A phenylalanine on one of the target's helices was the landmark of this site, in a nonpolar patch shared with a tryptophan and several aliphatic side chains. The target was an ArsR/SmtB family metalloregulatory transcription factor from Pseudonocardiaceae, and the binder was a helical miniprotein of 66 residues. All structures and binding effects were predictions, and experiments might show otherwise.

Target sequence: MPAPSSHHAIDPELVDKALAGLGDREDVLDWAQRFAVLADPSRLTLLVCIHYAEDICVSDLAATAGMSETAVSQALRLLKAHGLVTARRSGRLMRYRLADETVHDLIHRVRPHPR

Starting binder: SMEELERKLKFLKGLQAGARVRLRQLEAKGEKSEEDRAFMRLIRRFLPVFAESISETRDEMEELAQ

Here is the predicted structure of the unmutated complex.
Amino acid sequence: MPAPSSHHAIDPELVDKALAGLGDREDVLDWAQRFAVLADPSRLTLLVCIHYAEDICVSDLAATAGMSETAVSQALRLLKAHGLVTARRSGRLMRYRLADETVHDLIHRVRPHPR
Amino acid sequence: SMEELERKLKFLKGLQAGARVRLRQLEAKGEKSEEDRAFMRLIRRFLPVFAESISETRDEMEELAQ
Repeated sequence: MPAPSSHHAIDPELVDKALAGLGDREDVLDWAQRFAVLADPSRLTLLVCIHYAEDICVSDLAATAGMSETAVSQALRLLKAHGLVTARRSGRLMRYRLADETVHDLIHRVRPHPR
Repeated sequence: SMEELERKLKFLKGLQAGARVRLRQLEAKGEKSEEDRAFMRLIRRFLPVFAESISETRDEMEELAQ
């Protein structure tokens, strides 16, 4: 109910629109965390690699992305926790894919387009 | 389904709101590192994608409601 301290906002109309769309405080924290997870160069690289591979294990993903398996596993854990990828067991391997059509469409639109 | 589209819209709007807040914080920062500038370029690459996907999702919801 009380307005945030925004009397020095550069664009008050934008701030007001964002506040109106926030709803619950928990929603704001979730949005901030999800964007922060997405907006990391290494994690975005992994998401693009997964987009092209469609279903890939940690070792192949690490080789493709030029990262250690430890770094890839840590990044995948975070991406999975925030609903950007899912994992499934296939034999002895864990394989990863983009979580749903929304994530797939997002990555499809932001990815580089090789010729 | 309408429920899937509503979930998609909420997700995209959340990403858009987060990106806008972050960009404004970086723009208001006095001294910007090259990492700050690179991050601002990345955000600016995402923003039109969010806007386009939101618009398309709203159009799909409108068509489904008819």

Each design applied one or more swaps to the parent sequence, meaning the best binder up to that point.

## Design 1: position 14

Gly14→Ile was predicted to be highly unfavorable for binding. The glycine, in the binder's first helix, had only grazed target Trp31, and with isoleucine the binder could not be placed reliably. There was probably too little room for a branched side chain, and glycine stayed.

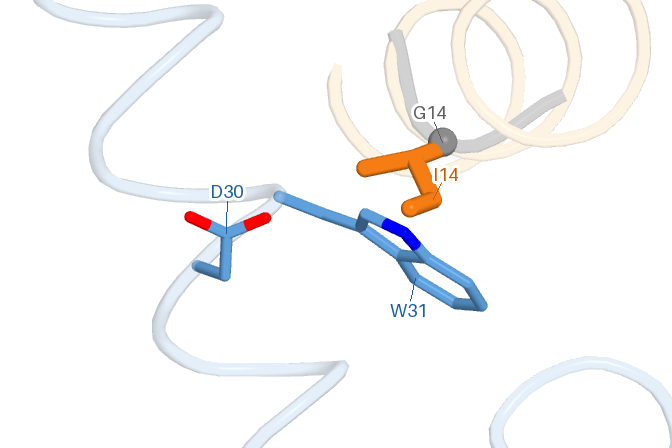
Gly14→Ile laid onto the parent's pose near target Asp30 and Trp31, with the old residue in gray, the new in orange and the target's in blue. Each close-up shows one of several predicted models, with close polar atoms joined by dashes; a bond that most other predictions lack is treated as absent in the text.

## Design 2: positions 45 and 50

In silico, Arg45→Lys + Phe50→Tyr sharply lowered affinity and was dropped. On the binder's second helix, Arg45 had hydrogen-bonded to the backbone of target Val110, while Phe50 lay against target Phe35 and Leu106. The variant had no dependable pose. Lysine's shorter reach or burial of the tyrosine hydroxyl could have been responsible.

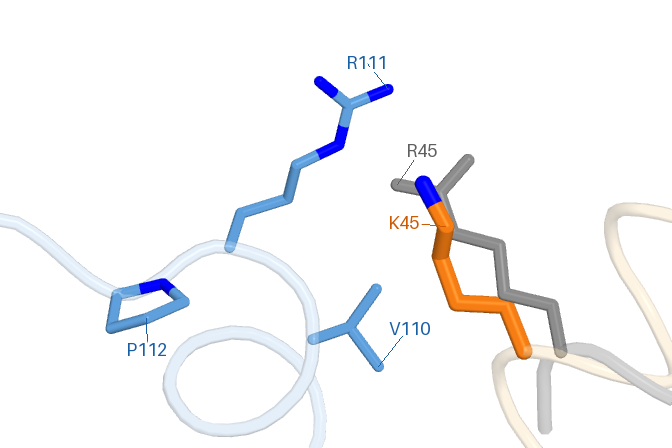
Arg45→Lys beside target Val110, Arg111 and Pro112.

## Design 3: position 22

Binding was modelled for Arg22→Val, which helped greatly and entered the parent sequence. Arginine had only brushed target Phe35, whereas valine packed against it. Binder Phe11 and Leu15 also gained contact with target Trp31, although Phe11 left target Arg34. A compact nonpolar group apparently suited the aromatic ring better than a long charged one and let the first helix settle.

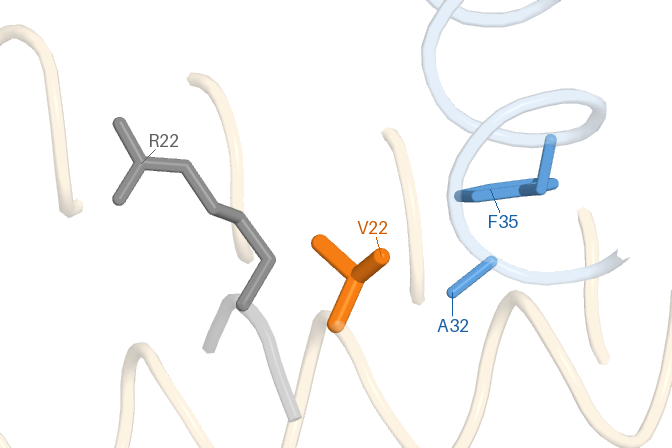
Arg22→Val with target Ala32 and Phe35.

## Design 4: positions 19 and 56

For Ala19→Trp + Glu56→Gln, computed binding was far weaker than that of the parent sequence, which stood. Binder Ala19 had rested on target Phe35, and binder Glu56 had formed a salt bridge with target Arg109. No convincing complex emerged. Tryptophan may have crowded the interface, and glutamine removed a complementary charge, but the effects could not be separated.

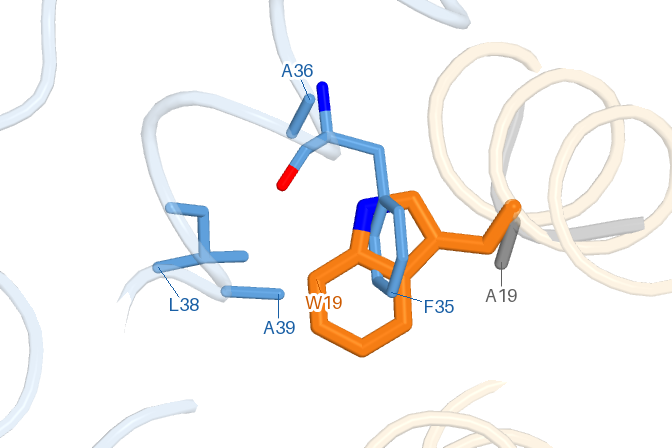
Ala19→Trp laid onto the parent's pose among target Phe35, Ala36, Leu38 and Ala39.

## Design 5: positions 39 and 42

With Phe39→Arg + Leu42→Ile, predicted affinity improved, and both swaps were kept. The phenylalanine had packed on target Ala39, while arginine merely skimmed that residue and its neighbors. Isoleucine preserved leucine's contacts with target Ala39 and Leu44 and added Pro41. Elsewhere, binder Leu15 lost target Arg34. A better fit at position 42 was a plausible cause, though neither swap was tested alone.

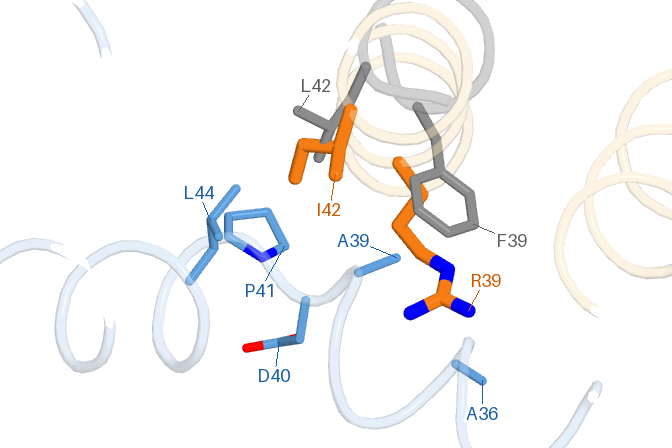
Leu42→Ile + Phe39→Arg with target Ala36, Ala39, Asp40, Pro41 and Leu44.

## Design 6: positions 11 and 14

Phe11→Tyr + Gly14→Ile severely weakened modelled binding and was discarded. Binder Phe11 had lain against target Trp31, Arg34, Thr102 and Val103, with the glycine just reaching Trp31. The variant's placement was uncertain. Because isoleucine at position 14 had already done similar harm alone, the result said little about tyrosine.

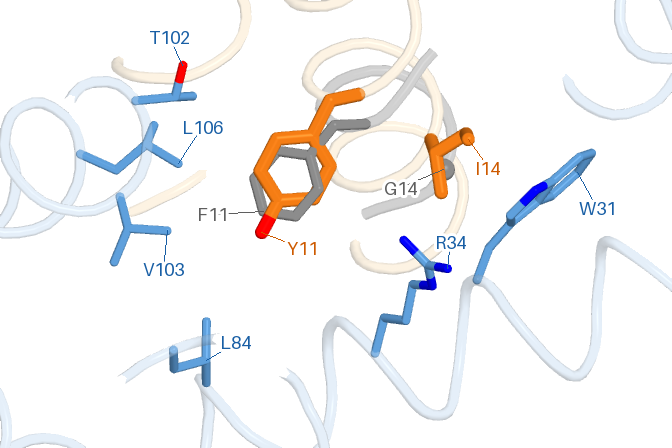
Phe11→Tyr + Gly14→Ile near target Trp31, Arg34, Thr102 and Val103.

## Design 7: position 17

Ala17→Met had essentially no predicted effect. Where alanine had scarcely reached target Val28, methionine packed on both Val28 and Trp31, and binder Leu15 regained target Arg34. The cost of ordering a flexible side chain may have offset the extra contact. The parent sequence kept alanine.

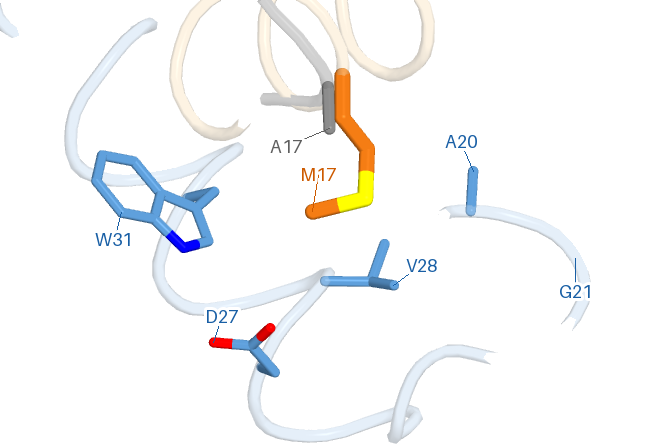
Ala17→Met near target Asp27, Val28 and Trp31.

## Design 8: positions 42 and 46

In silico, Ile42→Val + Phe46→Met lowered affinity steeply and was rejected. The shorter valine lost isoleucine's hold on target Ala39, Pro41 and Leu44. Methionine still reached target Phe35 and Val110, but not Leu38 or Leu44, which the ring had also covered. Together the swaps seemed to hollow out the nonpolar core of the interface.

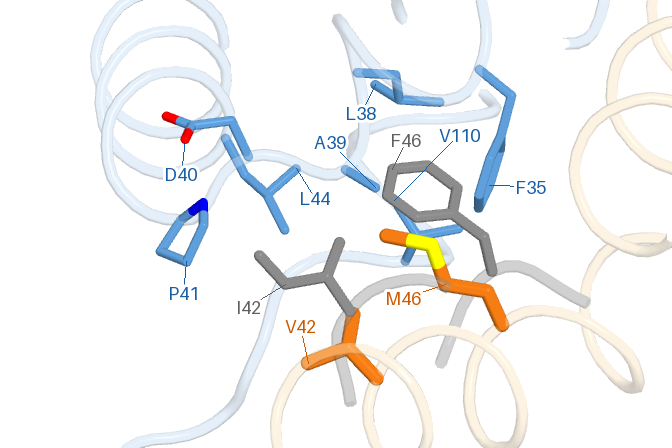
Phe46→Met + Ile42→Val with target Phe35, Leu38, Ala39, Pro41, Leu44 and Val110.

## Design 9: position 39

Binding was computed for Arg39→Lys, which neither helped nor hurt appreciably. Arginine had made glancing contact with target Ala36, Ala39 and Pro41, and lysine did so only with Ala39. At such a loosely engaged position, the two cations appeared interchangeable. Arginine remained.

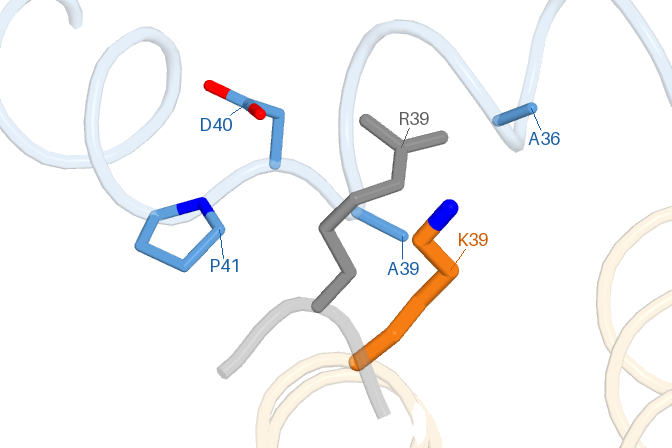
Arg39→Lys beside target Ala36, Ala39, Asp40 and Pro41.

## Design 10: position 15

The Leu15→Ile variant was predicted to bind more weakly than the parent sequence, so leucine stayed. Both isomers packed on target Trp31 and Phe35, and isoleucine added target Arg34, but binder Phe11 lost target Val103. The contacts gave no clear explanation, although branching next to the backbone might have disturbed the helix or its seating.

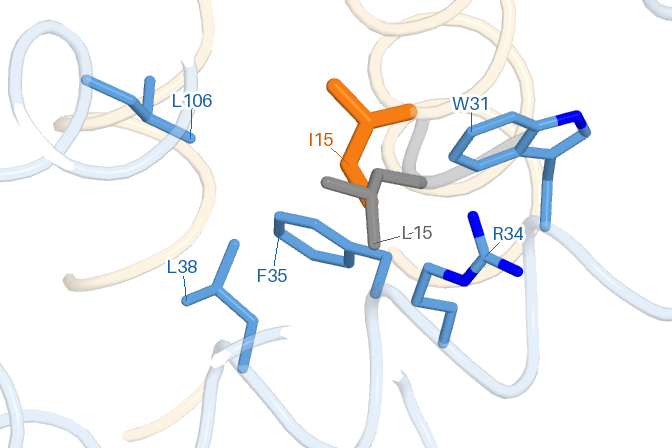
Leu15→Ile among target Trp31, Arg34, Phe35, Leu38 and Leu106.

## Design 11: positions 35 and 53

With Glu35→Asn + Ser53→Met, modelled affinity improved, and both swaps joined the parent sequence. Binder Glu35 had sat near the like charge of target Asp40, whereas neutral asparagine lightly met target Pro41. Serine had hardly touched target Asp105 and Arg109, while methionine lay across both and Leu106. Relief of repulsion, added packing or both could have produced the gain.

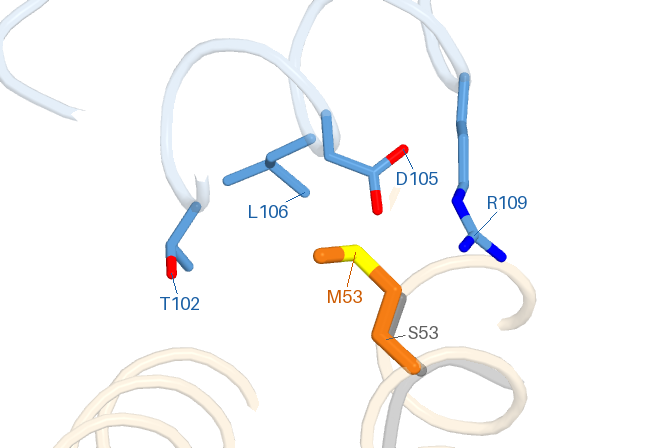
Ser53→Met with target Thr102, Asp105, Leu106 and Arg109.

## Design 12: positions 14 and 19

Gly14→Arg + Ala19→Glu drastically weakened predicted binding and was not kept. The glycine had been in faint contact with target Leu22 and Trp31, and the alanine had sat against target Phe35. No reliable pose was found, as in every design that enlarged either residue. Crowding was the simplest shared explanation, perhaps compounded here by charges facing nonpolar surface.

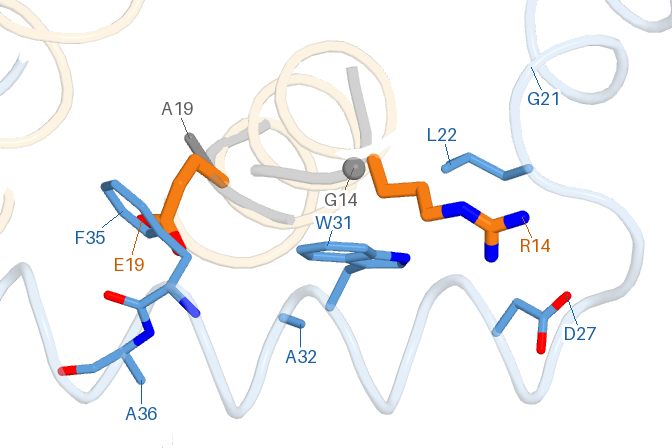
Gly14→Arg + Ala19→Glu laid onto the parent's pose near target Leu22, Trp31 and Phe35.

## Design 13: positions 12 and 42

In silico, Leu12→Asn + Ile42→Tyr lowered affinity, and the parent sequence stood. Position 12 touched the target only lightly either way. Tyrosine kept target Pro41 but lost Ala39 and Leu44, suggesting that its ring fitted poorly where isoleucine had sat. Binder Arg45 also lost a hydrogen bond to the target Arg111 backbone, and binder Phe46 traded target Leu106 for Ala39. A new salt bridge from binder Lys8 to target Asp105 evidently did not compensate.

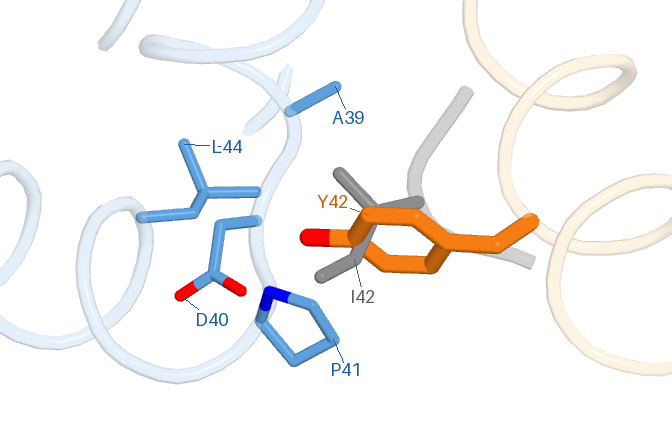
Ile42→Tyr beside target Ala39, Asp40, Pro41 and Leu44.

## Design 14: positions 24 and 49

Arg24→Gly + Val49→Ala was computed to be roughly neutral and was not adopted. The arginine had no lasting target contact, and glycine only grazed target Leu14. Alanine retained valine's contact with target Arg109 but not Val110. Binder Phe11 lost target Val103, and binder Glu56 came near the like-charged target Asp105. The contacts did not explain why these changes cost so little.

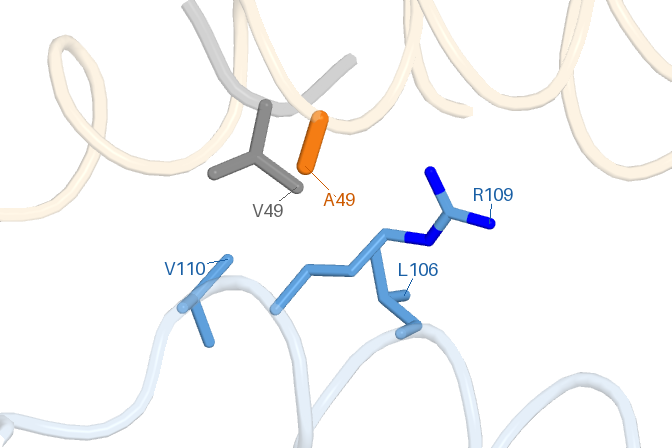
Val49→Ala with target Leu106, Arg109 and Val110.

## Design 15: position 11

Binding was modelled for Phe11→Tyr, which made little difference, so phenylalanine stayed. Tyrosine held on to target Trp31 and Thr102 while giving up Val103. The position seemed to accept either ring, which strengthened the case that Gly14→Ile had caused the loss in design 6.

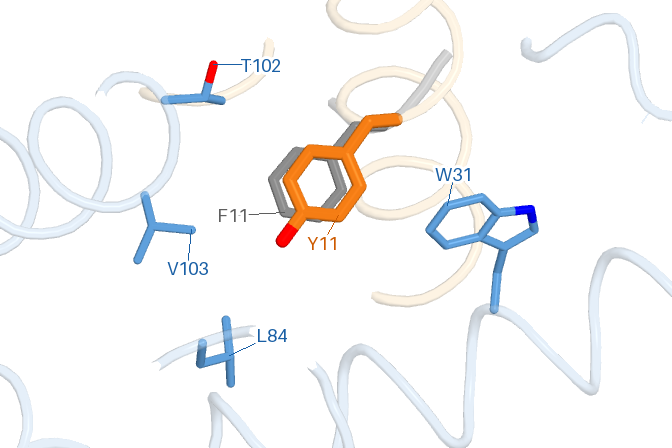
Phe11→Tyr among target Trp31, Leu84, Thr102 and Val103.

## Design 16: position 43

For Ile43→Met, predicted binding was on par with that of the parent sequence, which was retained. Methionine kept isoleucine's contact with target Phe35 and extended to target Ala39. Binder Arg39 and Phe46 gained packing on target Pro41 and Ala39, respectively, while binder Arg45 lost its hydrogen bond to target Arg111. Gains and losses may have cancelled.

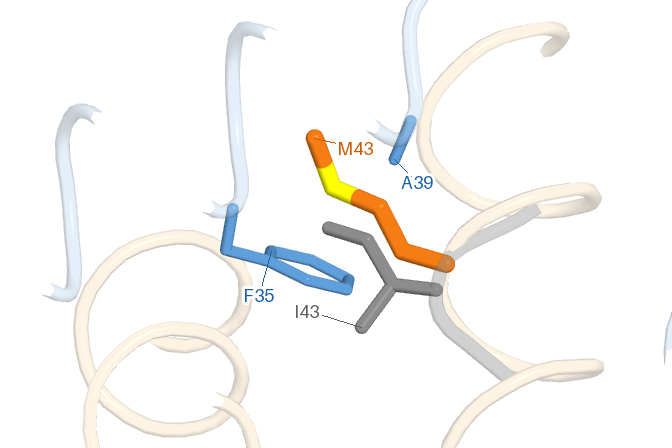
Ile43→Met beside target Phe35 and Ala39.

## Design 17: positions 43 and 53

With Ile43→Thr + Met53→Ser, computed affinity was about maintained, and the parent sequence was unchanged. Threonine still packed on target Phe35, but serine only skimmed target Asp105, Leu106 and Arg109. Binder Leu12 took over from Phe46 on target Leu106, binder Arg45 replaced Val49 against target Val110, and binder Ala38 met target Pro41. Either this rearrangement made up for the methionine, or the gain in design 11 owed more to Glu35→Asn.

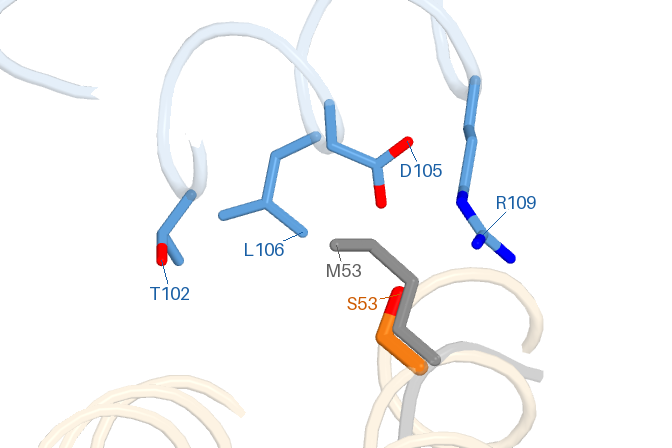
Met53→Ser with target Thr102, Asp105, Leu106 and Arg109.

## Design 18: positions 12 and 56

Leu12→Phe + Glu56→Tyr weakened predicted binding and was set aside. Phenylalanine packed on target Thr102 and Leu106, where leucine had only brushed Thr102. However, binder Lys8, Phe11 and Met53 lost target Thr102, Val103 and Leu106, respectively, as though the ring had displaced them. Tyrosine also reduced the salt bridge with target Arg109 to a slight touch. Either swap could have been responsible.

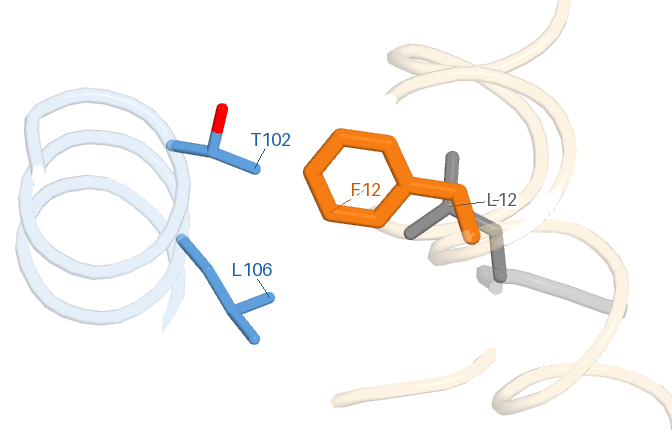
Leu12→Phe beside target Thr102 and Leu106.

## What the predictions favored

The best binder was design 11, which carried Arg22→Val + Glu35→Asn + Phe39→Arg + Leu42→Ile + Ser53→Met. Its interface was modelled with confidence, and its predicted binding was far better than that of the starting binder.

Final binder: SMEELERKLKFLKGLQAGARVVLRQLEAKGEKSENDRARMRIIRRFLPVFAEMISETRDEMEELAQ

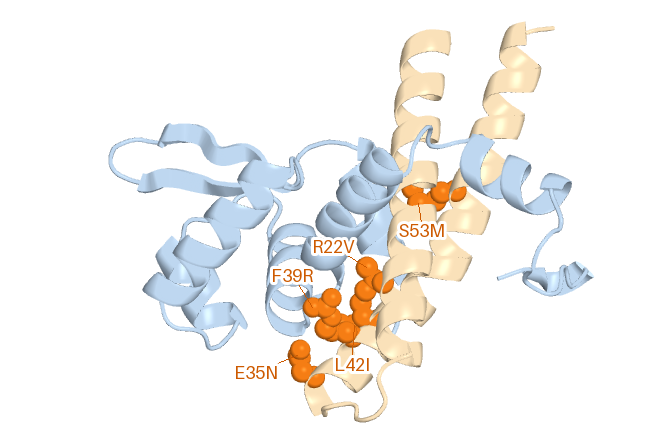
The final complex, with the target in pale blue, the binder in pale orange and the side chains changed from the start as orange spheres.

The predictions favored a close nonpolar fit around target Phe35, supplied by binder Leu15, Ala19, Val22, Ile43, Phe46 and Phe50. Valine at position 22 was the only gain traced to a single swap. Binder Ile42 extended this surface over target Ala39, Pro41 and Leu44, and an aromatic ring at position 11 covered target Trp31. Polar contacts completed the interface: binder Arg45 hydrogen-bonded to the backbone of target Val110 and Arg111, and binder Glu52 and Glu56 paired with target Arg109. A neutral residue at binder position 35, near target Asp40, may also have helped.

On the binder, the predictions argued against bulk at position 14 and isoleucine at 15. On the weaker evidence of paired swaps, they also argued against enlarging Ala19, shrinking or enlarging Ile42, and replacing Arg45, Phe46, Phe50 or Glu56. Positions 17, 39, 43 and 49 were more forgiving, and extra contact alone did not ensure better predicted binding.